Researcher: The target is the bacterial crossover junction endodeoxyribonuclease RuvC: MNKSKIFLGIDPGFGRTGFGVIKLEKGQLCILDYGCITTKSKTDLSKRLVEIYSDLVSIIKKHKPDAVCIEKLFFSKNVKTAIDVGHARGVVLLVSEMNHVPIIEITPTALKTAIVGYGRADKKQMQEMIKRMFKLKKIPKPDDAADALALATYAALVKTGR

The starting nanobody, numbered sequentially along its chain, is: QVKLQQSGGGLVQPGGSLRLSCAASESISSSYIMGWYRQAPGNQRELVATIILEAVIVYADSVKGRFTISRDNAKNTVYLQMNNLEPGDTAVYYCNLGRVTGEGGVYAYWGQGTQVTVSS

Modeller: All structures here are computed, and every binding outcome is a prediction from a modelled interface, not a measurement.

Researcher: The first step is Y59D in CDR2, where the tyrosine grazes target R132. Would one anticipate weaker binding than at the start?

Modeller: No, comparable binding is anticipated. Aspartate also just grazes R132 and forms no salt bridge. The starting sequence remains the working design.

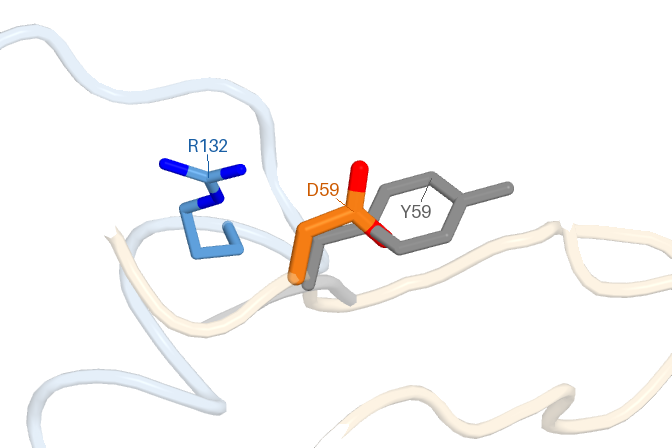
Y59D beside target R132, the old binder laid onto the new pose, with the old side chain gray, the new one orange and target residues blue. Each close-up shows one of several predicted models, with close polar atoms joined by dashes; some don't hold up in repeat predictions, and the text doesn't count them.

Researcher: In CDR3, V100 rests against target Y154, L157 and V158. Does V100Y leave predicted binding intact?

Modeller: No, it impairs it. Tyrosine keeps only V158, and binder I33 loses target L157. The ring probably fits this hydrophobic patch poorly.

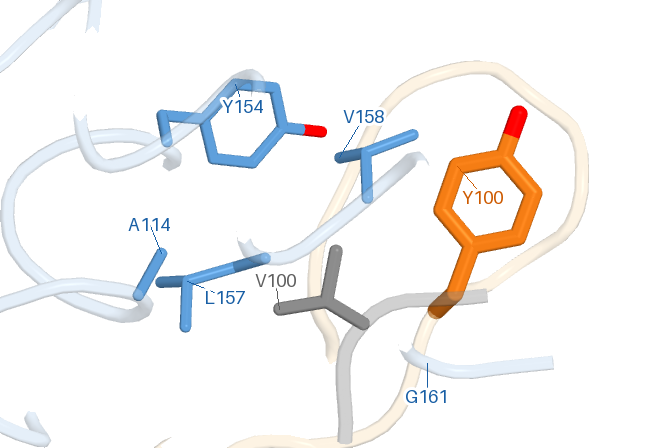
V100Y with target Y154, L157 and V158.

Researcher: N96 in CDR3 hydrogen-bonds to the backbone of target G117. If I introduce N96E, does modelled binding go down?

Modeller: Yes, it drops, and glutamate has no reliable placement. It is longer, charged and lacks the amide's hydrogen-bond donor, any of which might disrupt that bond.

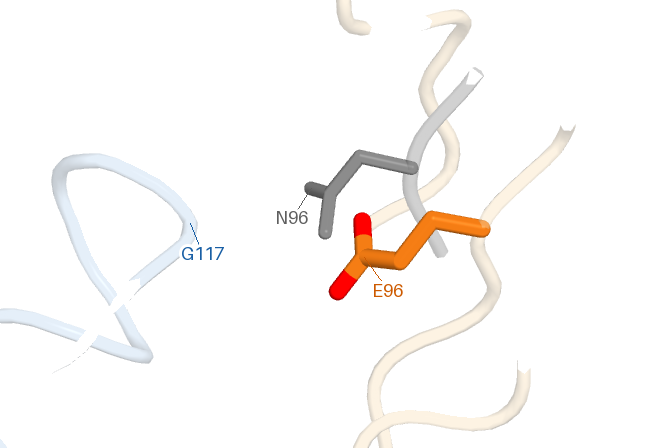
N96E with target G117.

Researcher: I52 in CDR2 lies against target M133. Would one expect I52G to bind less well?

Modeller: Yes, far weaker binding is expected, and the pose becomes uncertain. Glycine likely removes hydrophobic cover from the methionine and may loosen the loop.

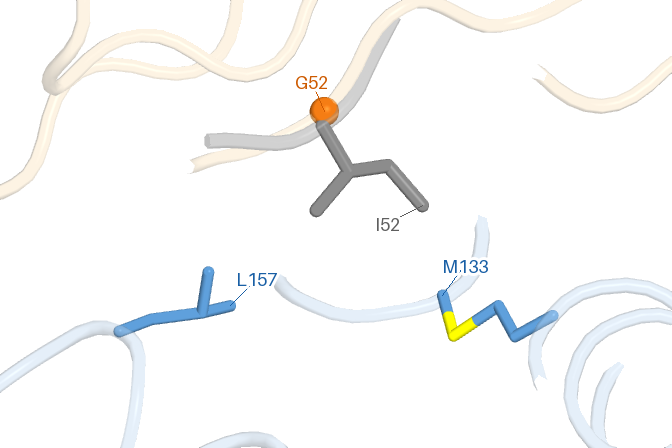
I52G laid onto the earlier design's pose, with target M133 and L157.

Researcher: I52T/V56F changes that isoleucine and a CDR2 valine touching target L29. Does predicted binding survive intact?

Modeller: No, it is badly impaired, again without a trustworthy pose. Threonine may be too small and polar, or phenylalanine too bulky; this step cannot separate them.

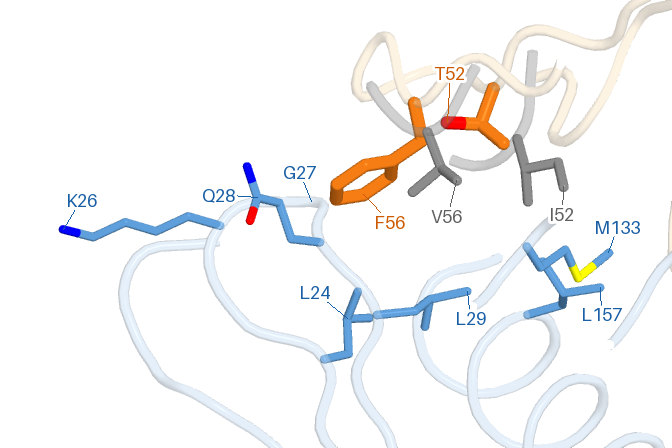
I52T/V56F laid onto the earlier design's pose, with target L29 and M133.

Researcher: S30 in CDR1 has no lasting target contact. With S30R, does computed binding go down?

Modeller: No, it holds steady, so the swap is not kept. Arginine merely brushes target R162. Binder Y32 gains target A114 and L157, while binder I33 and V58 lose contacts, perhaps an even trade.

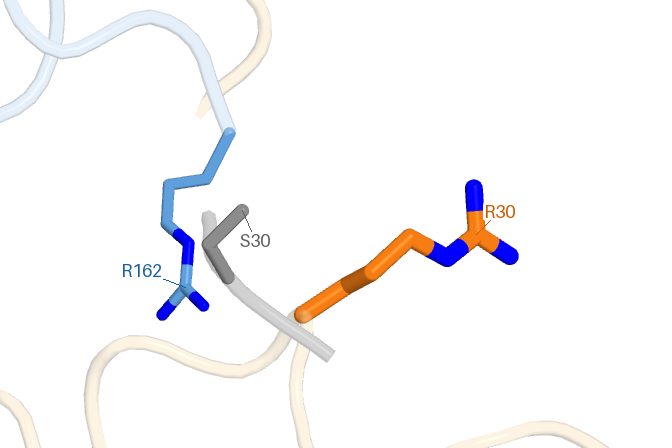
S30R with target R162.

Researcher: M34V/A108G alters a CDR1 residue with no steady target contact and a CDR3 alanine skimming target T113 and G117. Would one anticipate weaker binding?

Modeller: Yes, weaker binding is anticipated. Neither new residue holds the target, and binder I33 and Y37 lose packing. Altered loop support could be responsible, through either swap.

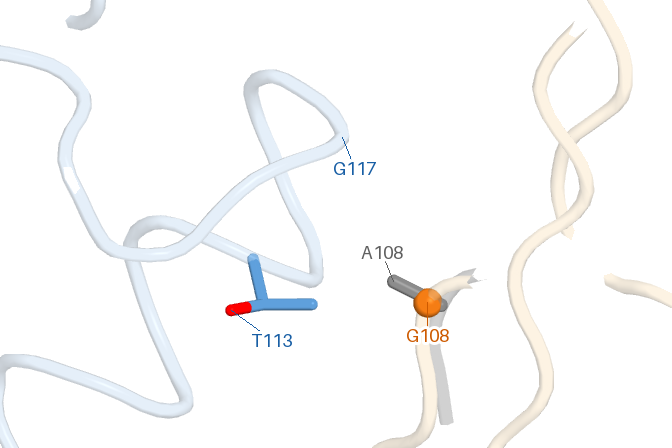
A108G with target T113 and G117.

Researcher: I52L/A108G changes the isoleucine on target M133 and that same lightly touching alanine. Is predicted binding left intact?

Modeller: No, it is impaired, and the docking is unclear. Leucine is just as hydrophobic as isoleucine, so shape may matter, but A108G clouds that reading. The working design is still the original.

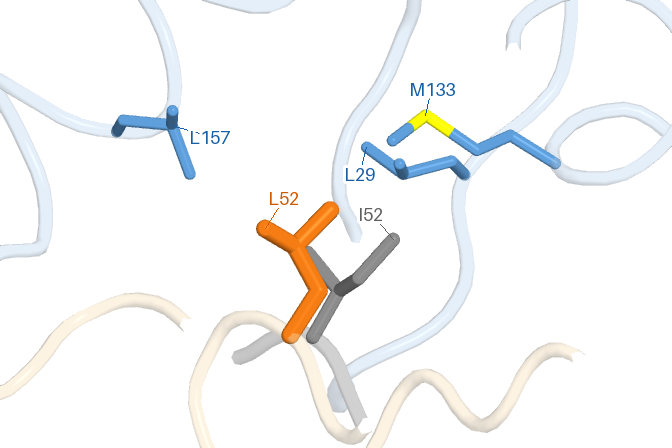
I52L with target L29, M133 and L157.

Researcher: G102 in CDR3 just reaches target V158, G161 and R162, while A108 skims target T113 and G117. If I introduce G102R/A108V, does modelled binding go down?

Modeller: No, it goes up, and both swaps enter the working design. R102 settles against target T160 and V108 against target G117, though framework Y37 and R45 lose contacts. Larger side chains plausibly fill gaps, but neither earns the credit alone.

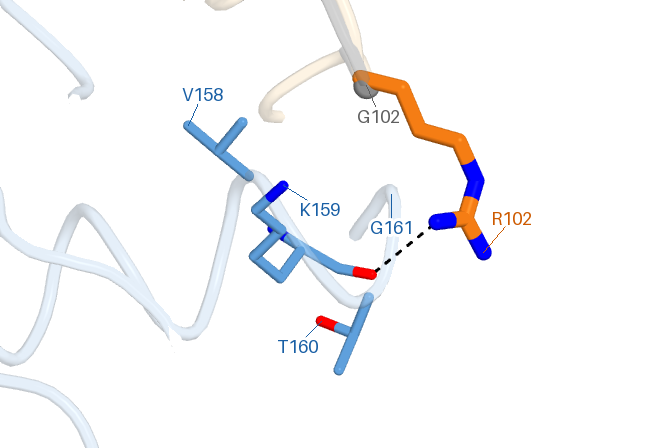
G102R with target V158, K159, T160 and G161.

Researcher: In this design V56 touches target M133. Would one expect V56M to bind less well?

Modeller: No, one would expect better binding, and M56 is carried forward. It keeps M133 and adds target Q28 and L29. A long, flexible, nonpolar side chain seems able to span the target's strand and helix here.

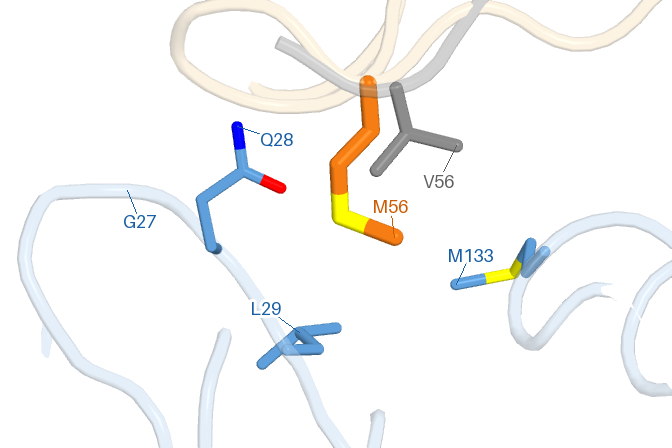
V56M with target Q28, L29 and M133.

Researcher: M56V/R102E reverses that swap and replaces an arginine now modelled hydrogen-bonding to target K159's backbone and touching target G161. Does predicted binding stay intact?

Modeller: No, it suffers. Valine loses target Q28, and glutamate only grazes target V158, with no bond to K159. The reversal is already predicted to cost something, so glutamate's share is unclear.

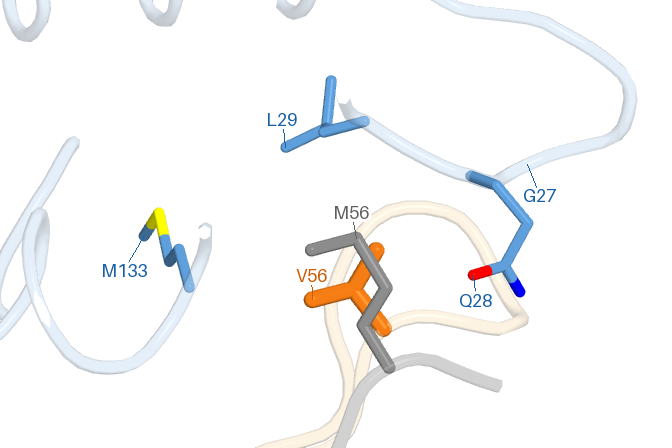
M56V with target Q28, L29 and M133.

Researcher: Y59 still only brushes target R132. With Y59E, does computed binding fall?

Modeller: No, it stays about level, and the working design keeps tyrosine. E59 hydrogen-bonds to R132 through its own backbone, which needs no particular side chain. As with aspartate, no salt bridge appears.

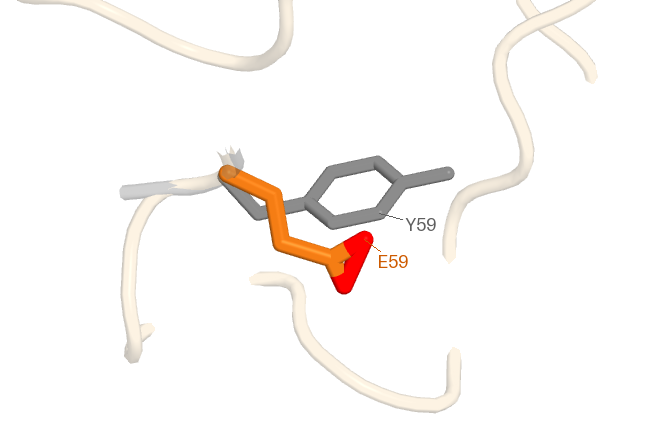
Y59E, with no target residue close enough to be drawn.

Researcher: I33 in CDR1 now lightly touches target I115, V116 and G117. Would one anticipate weaker binding from I33R?

Modeller: No, one would anticipate better binding, so R33 joins the working design. The arginine itself only skims target A114, V116 and G117. However, binder S29 and S31 gain backbone hydrogen bonds to target R162, and binder L53 packs against it, while binder N96, V100 and V108 give up contacts. The benefit is probably indirect, through a shifted fit.

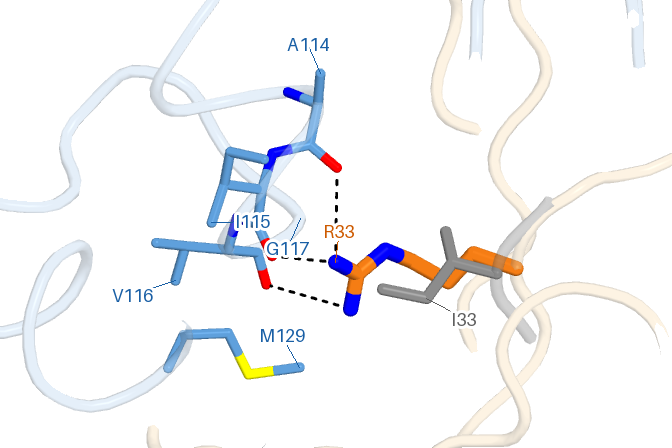
I33R with target A114, I115, V116 and G117.

Researcher: V100 now sits on target L157 and V158 and shares a backbone hydrogen bond with target R162. Does V100M preserve predicted binding?

Modeller: No, it weakens it. Methionine lies against target A114 and Y154 instead, and binder S29 and S31 lose their bonds to R162. Binder N96 regains target G117, but apparently that does not compensate.

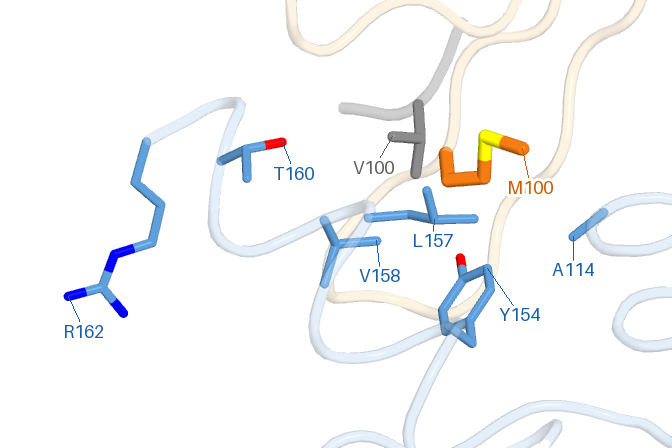
V100M with target A114, Y154, L157, V158 and R162.

Researcher: V58 in CDR2 contacts target M129, R132 and M133. R102 bonds to target K159's backbone, despite their like charges. If I introduce V58Y/R102V, does modelled binding go down?

Modeller: Yes, it drops sharply. Tyrosine loses M133, and V102 loses the K159 bond, only brushing target V158 and G161. Either loss could matter, and removing the like-charge pairing does not rescue the variant.

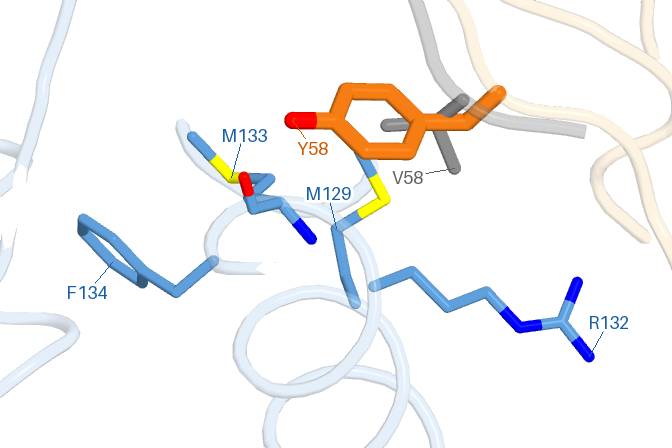
V58Y with target M129, R132, M133 and F134.

Researcher: Would one expect weaker binding from V100A, which shortens the valine lying on target L157 and V158?

Modeller: Yes, much weaker binding is expected. Alanine keeps only V158, and binder S31 and Y32 lose their hold on target R162. Tyrosine, methionine and alanine all give up L157, suggesting that valine's compact, branched shape suits this spot.

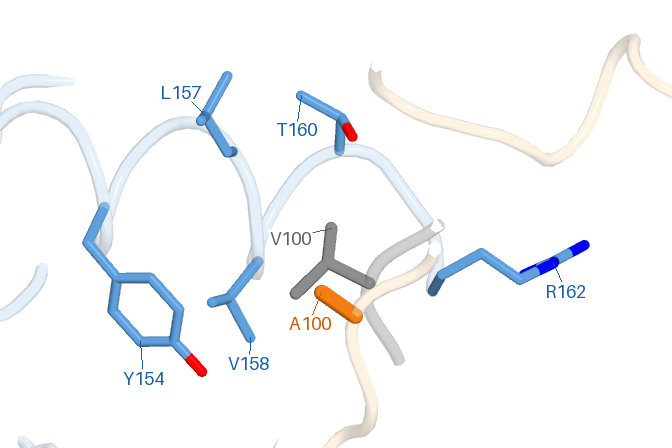
V100A with target L157, V158 and R162.

Researcher: L53 in CDR2 nestles among target G27, L29, L157 and R162, and the backbone of G104 in CDR3 hydrogen-bonds to target Y154. Does L53D/G104A leave predicted binding intact?

Modeller: No, it impairs it severely, and no dependable pose emerges. Putting a charge among leucines is probably costly, and alanine might strain the loop, but their effects cannot be separated.

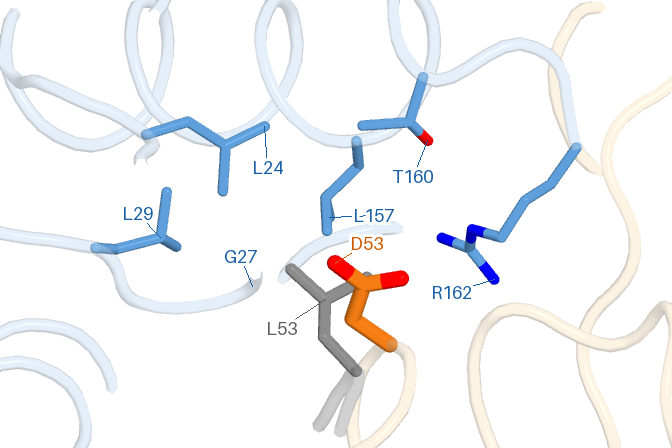
L53D with target L24, G27, L29, L157 and R162.

Researcher: Which design comes out best overall?

Modeller: The one carrying I33R/V56M/G102R/A108V. It has a confidently modelled interface and is predicted to bind far better than the start.

Its sequence is: QVKLQQSGGGLVQPGGSLRLSCAASESISSSYRMGWYRQAPGNQRELVATIILEAMIVYADSVKGRFTISRDNAKNTVYLQMNNLEPGDTAVYYCNLGRVTREGGVYVYWGQGTQVTVSS

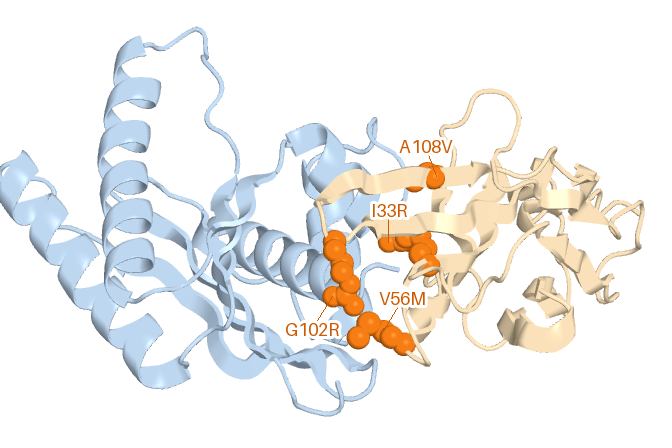
The final complex, with the target pale blue, the binder pale orange and side chains that differ from the start as orange spheres.

Researcher: What does this target want from a binder?

Modeller: The predictions favor well-fitted hydrophobic side chains over target L29, M129, M133 and L157. In the binder, that means isoleucine at 52, leucine at 53, a long methionine at 56 and valine at 58, supported by framework L47. Valine at 100 covers target L157 and V158, and binder V106 and V108 rest on target T113.

Around that core, the favored design uses hydrogen bonds involving backbone atoms. Binder S29, S31, Y32 and V100 hold target R162, which also forms a salt bridge with binder E54. Binder Y37 reaches target V116, and binder G104 reaches target Y154. Arginine is favored at 33, apparently indirectly, and R102 bonds to target K159, though its benefit is seen only together with V108.

The predictions argue against glycine at 52, glutamate at 96, and making valine 100 either larger or smaller. Paired swaps cast less certain doubt on other replacements at 52, aromatics at 56 or 58, charge at 53 and glycine at 108. Adding an acid at 59 or arginine at 30 brings no predicted gain.